# Editing a Nanobody Against a Bacterial RidA Family Protein

The target, a bacterial RidA family protein: MSSSQHPYSLAFEKDGVVYISGATSIDYATHQPVEGDAQAVDAALDEVERRLRSVGLELRHIVKATYFLVDLGLREHANRQFETRFQDPRPARTVVGVAANPYGGKCVIDVIAHR

The starting nanobody: QVQLQESGGGLVQAGGSLRLSCAVSGSSISKYDLDWYRQAPGKQRELVASLFRDGQTYYADSVKGRFTITRDNAKNTVYLQMNSLKPEDTAVYYCHAIQYSTKPPRSRKEYWGQGTQVTVSS

Structure prediction before any mutation:
Amino acid sequence: MSSSQHPYSLAFEKDGVVYISGATSIDYATHQPVEGDAQAVDAALDEVERRLRSVGLELRHIVKATYFLVDLGLREHANRQFETRFQDPRPARTVVGVAANPYGGKCVIDVIAHR
Amino acid sequence: QVQLQESGGGLVQAGGSLRLSCAVSGSSISKYDLDWYRQAPGKQRELVASLFRDGQTYYADSVKGRFTITRDNAKNTVYLQMNSLKPEDTAVYYCHAIQYSTKPPRSRKEYWGQGTQVTVSS
């Protein structure tokens, strides 16, 4: 069934490895950006979690996360999130500053997970 | 306060069937993605089945075709029908509900039951 536009997969699994497309800190019903710094970082990971759950995985299956932040001041919130949402061993992580994210989102997270 | 309470566990012979129930109080189950997890001794908890708010389902490969998750909104209860049970299905089974609100105030709400033991003997 086609006609709707997603030229890529939200979650793609090959050989037990699951790739999650960048999850943006927006309301996915309206595409409005989530206000608030901590709230945006939380919203992006919540969407990652939702996508993982659609293929039967949880946050604990994440092995690598990449955070795309429009303001590196948001890294403090990403650190607290890592401490509260992940147990040891925590995923490997990259954090990078970007000029913009889709829809004006403050945070995008993509992840690689293993089943 | 939202509370999930499982029932229907017990001892059953291999090849048999059980139906687990999870009664939810304090909130309507229609607001949540609903899951059953299980945990065998010495193993990590694993997702068994999910029923998403949009009606889609997920089943772990190990139970696909044998287990069915359903809900009854009028009774505010989620069920796991388990058929063709195997000794490998022995575990504590947990009911789980999670909601990702996209509207302000934005929230993530997650609730777990206390679990019900299922033991499948040879």

Residues are numbered sequentially along each chain, not by an antibody scheme. The site centers on a target helix bearing D46, R50, R53 and S54, with loop residues D27, G56 and E58 nearby. The binder approaches it with all three CDR loops and part of its framework. Every structure and outcome here is a computed prediction, and nothing was measured in an assay.

Each round edits the best design so far, called the reference.

## Round 1

Q: Binder Y58, in CDR2, rests against target V55 and G56. What does Y58->S do?

A: The edit is predicted to be harmless, and the reference stays. Serine touches target S54 and hydrogen-bonds to the target R53 backbone. Framework contacts are both gained and lost, perhaps cancelling out.

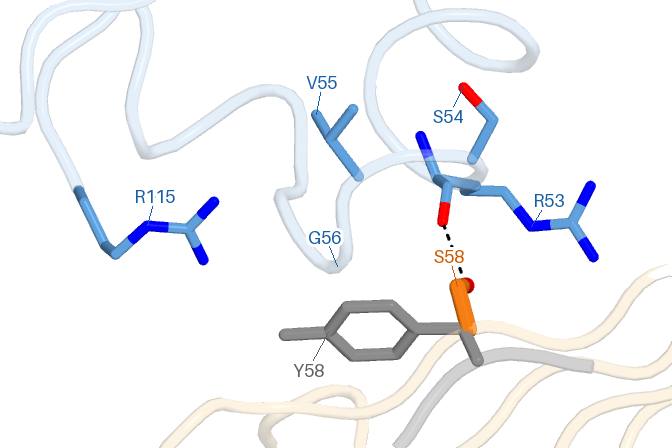
Y58->S, with the old side chain gray, the new one orange, and target R53, S54, V55, G56 and R115 blue. Only one of the repeated predictions is pictured each time, with dashes for its possible hydrogen bonds; the text follows the consensus of the predictions, so the two can differ.

## Round 2

Q: What if Y58->H puts a smaller ring beside target V55 and G56?

A: This design underperforms in silico and is dropped. It cannot be placed reliably on the target, so contacts offer no explanation.

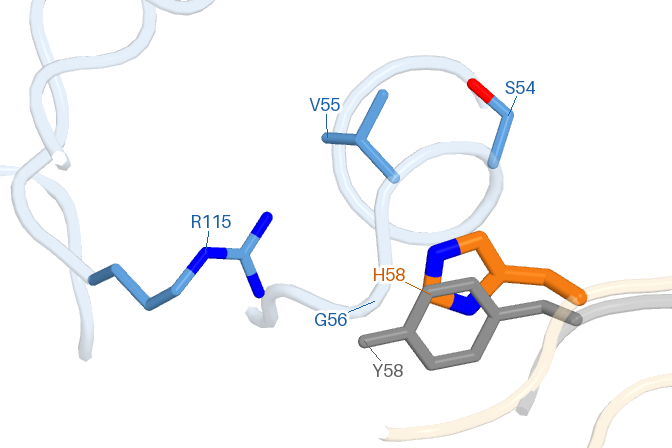
Y58->H beside target S54, V55 and G56.

## Round 3

Q: In CDR1, binder D33 forms a salt bridge with target R53. How does D33->G fare?

A: It is predicted to be very harmful, so D33 stays. No dependable binding geometry emerges; the charge pair may help anchor the loop.

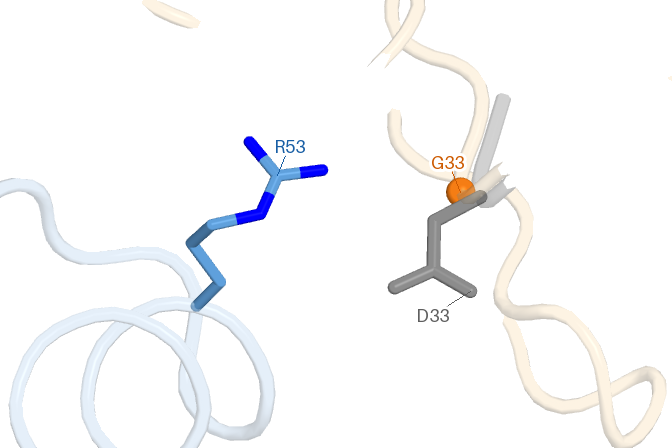
D33->G with target R53.

## Round 4

Q: Binder T102, in CDR3, leans on target D27. Does the more rigid T102->P matter?

A: Performance in silico is about level, and threonine remains. Proline still touches target D27, apparently doing the same job.

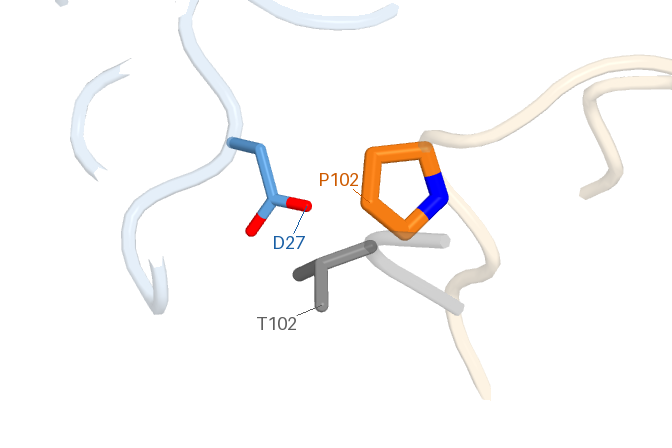
T102->P with target D27.

## Round 5

Q: Y58->G removes the binder side chain lying against target V55 and G56. What follows?

A: The design outperforms the reference by a wide margin in silico and replaces it. Glycine only grazes target R53 and S54. However, binder L47 gains packing and a backbone hydrogen bond with target E58, and binder F52 reaches target R50, while binder R45 releases target E58 and R60. Removing the ring probably lets the binder settle differently.

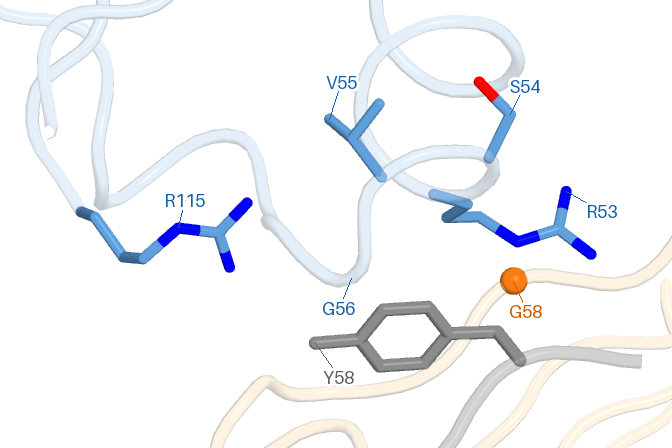
Y58->G near target R53, S54, V55 and G56.

## Round 6

Q: Binder D35, in CDR1, makes a salt bridge to target R53. What happens when D35->Q removes its charge?

A: The edit is predicted to stabilize the complex and is carried forward. Glutamine lies against target R53, while binder R108 loses its bridge to target E49. A longer, neutral side chain may fit this arginine better.

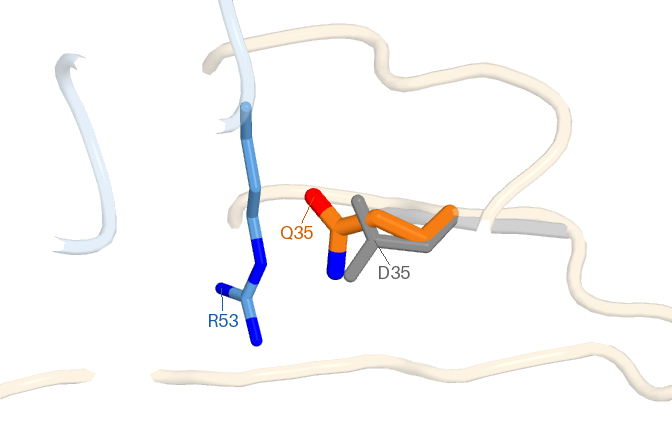
D35->Q with target R53.

## Round 7

Q: In CDR3, binder H96 skims target R53, while binder Y100 covers target D46 and R50 and hydrogen-bonds to target R53. What about H96->D with Y100->R?

A: The pair is predicted to be neutral and is not kept. Binder D96 finds no consistent partner, and R100 bridges to target E47. Binder T102 and R106 lose contacts, possibly offsetting the gains.

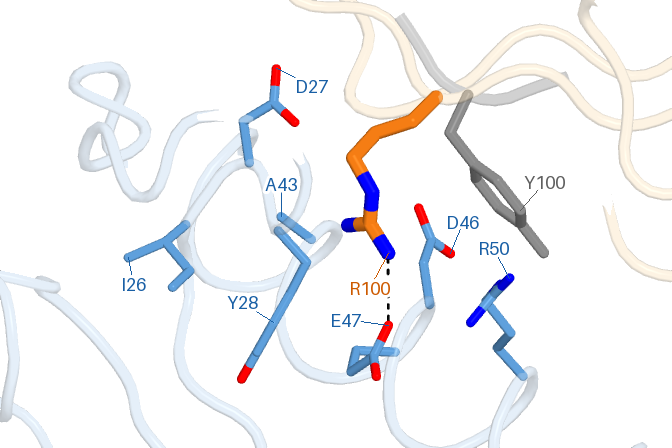
Y100->R near target D46, E47 and R50.

## Round 8

Q: Binder T102 touches target D27. Binder R106, also in CDR3, meets target Q39 and A43 and pairs with D46. What do T102->F and R106->Y bring?

A: Together they are predicted to be very helpful, and both enter the reference. Phenylalanine spreads across target I26, D27 and V34. Tyrosine lies along target V34, Q39, D42 and A43 and hydrogen-bonds to D46. Binder Q56 also picks up target M1. The rings plausibly bury nonpolar surface, though their separate contributions are unknown.

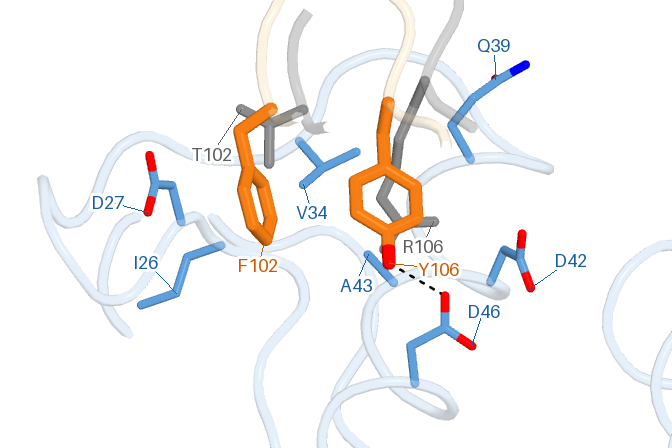
T102->F and R106->Y among target I26, D27, V34, Q39, D42, A43 and D46.

## Round 9

Q: Binder G58 scarcely meets target R53 and S54. How does the hydrophobic G58->L compare?

A: It is predicted to destabilize the complex severely, so glycine stays. Leucine contacts target S54 and G56, but binder L47 loses its target R53 packing and E58 hydrogen bond. Binder D33 also loses its current salt bridge, to target R50. The added bulk probably displaces the binder.

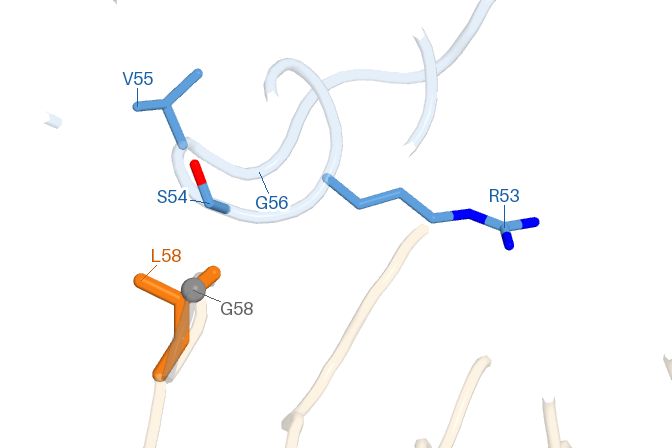
G58->L near target R53, S54 and G56.

## Round 10

Q: And the polar G58->N, in that same spot by target R53 and S54?

A: Asparagine underperforms glycine in silico and is discarded. It hydrogen-bonds to the backbone of target S54 and G56, but binder D61 loses its salt bridge to target R115. Local bonds seem not to repay the cost of accommodating a side chain.

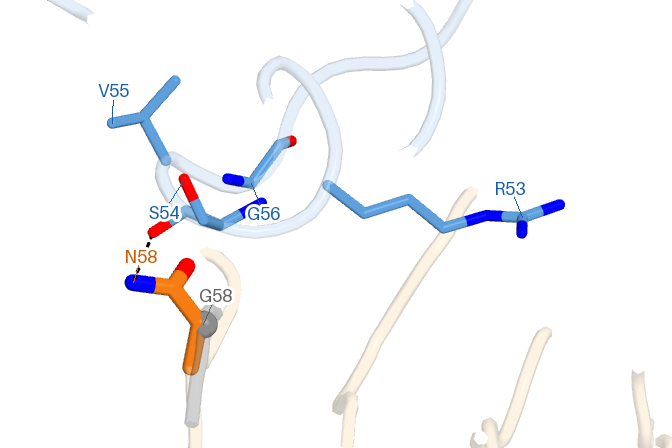
G58->N near target S54, V55 and G56.

## Round 11

Q: Binder Q56, in CDR2, touches target M1 and hydrogen-bonds to its backbone. What does Q56->M change?

A: The swap is predicted to be harmless, leaving the reference as it is. Methionine keeps the packing without the hydrogen bond, suggesting that bond contributes little.

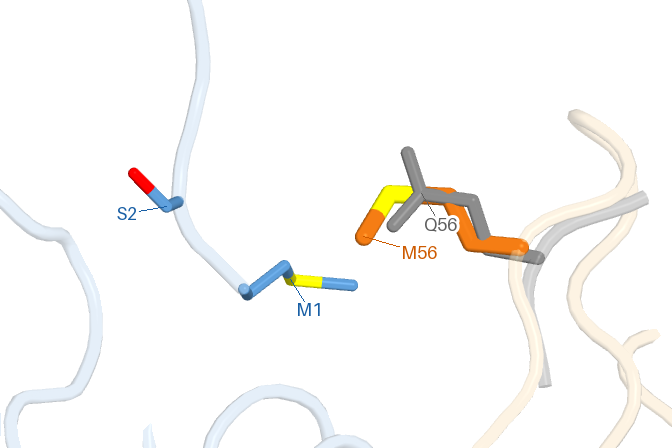
Q56->M with target M1 and S2.

## Round 12

Q: Binder P105, in CDR3, just brushes target Q39. What comes of P105->I?

A: The designs roughly tie in silico, and proline stays. Isoleucine is equally marginal at target Q39. Binder Y106 gains packing with target D46 as binder F102 leaves target I26, perhaps an even trade.

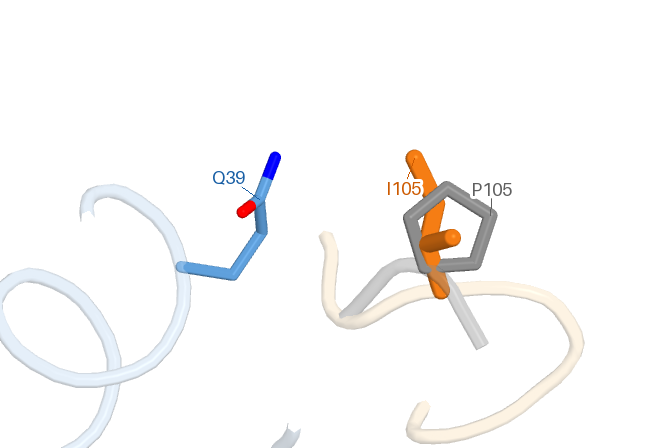
P105->I with target Q39.

## Round 13

Q: Suppose Q56->E adds a negative charge where the binder holds target M1?

A: Predicted stability hardly moves, and glutamine is retained. Glutamate leaves target M1 and only skirts S2, so contact with the target's N-terminus looks dispensable here.

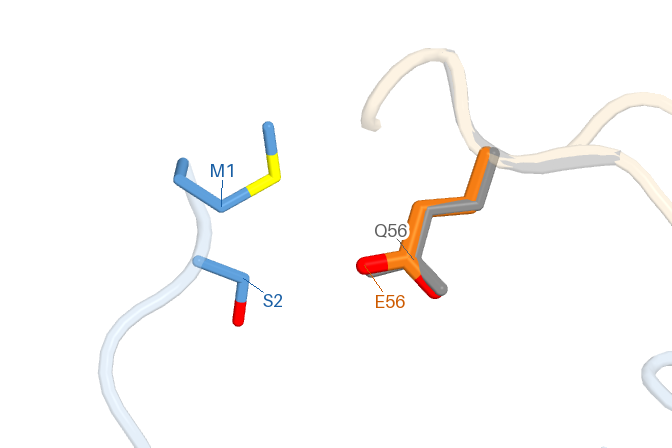
Q56->E with target M1 and S2.

## Round 14

Q: In CDR2, binder S50 lightly touches target R53, and binder F52 sits against target M1, R50, R53 and S54. How do S50->Q and F52->Q fare together?

A: They underperform badly in silico, and neither is kept. The glutamines hydrogen-bond to target R50 and the S54 backbone, while binder Q56 loses target M1. Losing the broad aromatic contact is a plausible cause, but crowding at binder position 50 could also contribute.

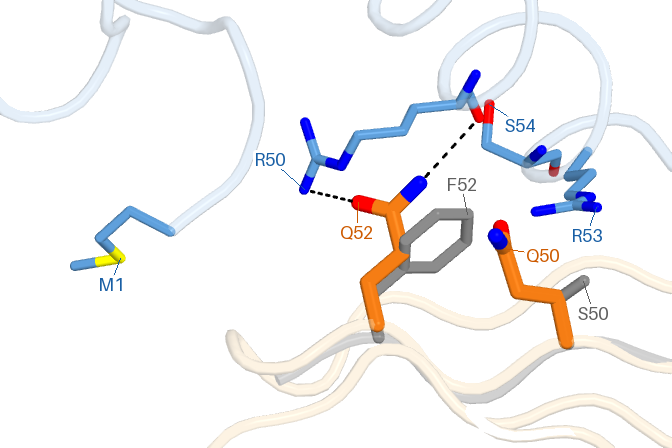
S50->Q and F52->Q with target M1, R50, R53 and S54.

## Round 15

Q: Binder F102 covers target I26, D27 and V34. What is the effect of F102->N?

A: This edit is predicted to be harmful, so the ring stays. Asparagine still touches target D27 and V34 and hydrogen-bonds to the I26 backbone. Despite new polar contacts elsewhere, binder Y106 loses target D42, A43 and D46. Phenylalanine may therefore help position the neighboring tyrosine.

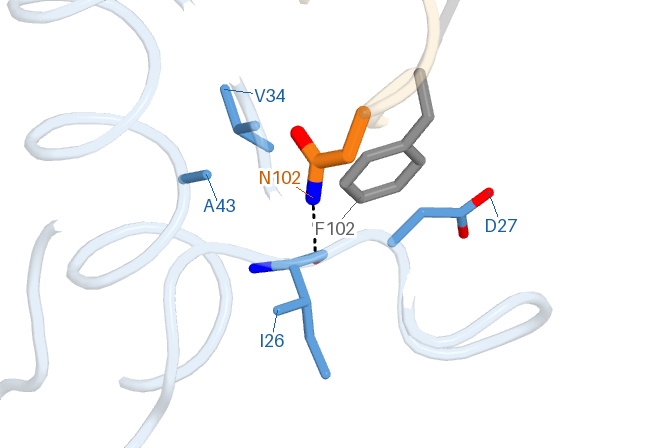
F102->N near target I26, D27 and V34.

## Round 16

Q: Binder D33 pairs with target R50. Does the extra length of D33->E matter?

A: No appreciable change is predicted, and the reference stands. Glutamate preserves the salt bridge and adds packing against target R50, suggesting that either acid can serve.

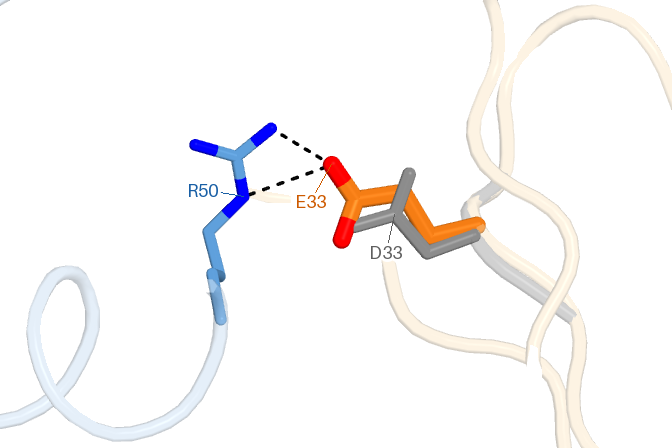
D33->E with target R50.

## What the target wants

The best design carries Y58->G, D35->Q, T102->F and R106->Y. It far outperforms the start in silico, with a confidently modelled interface.

Its sequence: QVQLQESGGGLVQAGGSLRLSCAVSGSSISKYDLQWYRQAPGKQRELVASLFRDGQTGYADSVKGRFTITRDNAKNTVYLQMNSLKPEDTAVYYCHAIQYSFKPPYSRKEYWGQGTQVTVSS

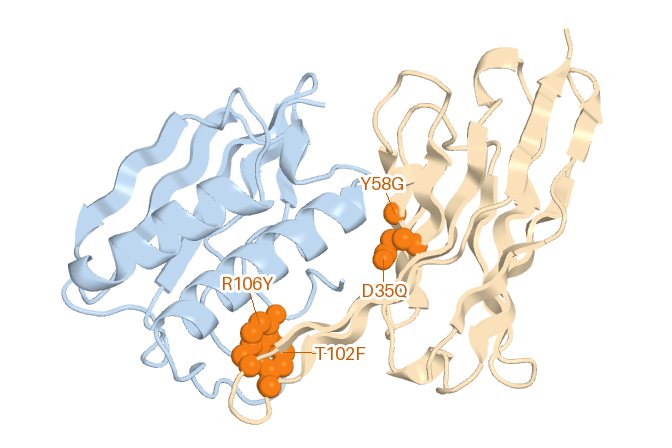
The final complex, with the target pale blue, the binder pale orange and side chains that differ from the start as orange spheres.

The predictions favor aromatic side chains at binder positions 102 and 106, which together cover the target surface from I26 and V34 to A43 and D46. Binder F52 and Y100 supply further rings around target R50 and R53, although neither was edited alone. Beside those target arginines, the models prefer an acid at binder position 33 and glutamine over aspartate at 35. Glycine is the best residue tried at binder position 58, apparently letting framework L47 and D61 settle against target E58 and R115.

Binder positions 56 and 105 tolerate the substitutions tried. The predictions argue against restoring a side chain at 58, removing the one at 33, putting asparagine at 102, or placing glutamines at both 50 and 52. On this surface, extra hydrogen bonds do not reliably make up for disturbed packing.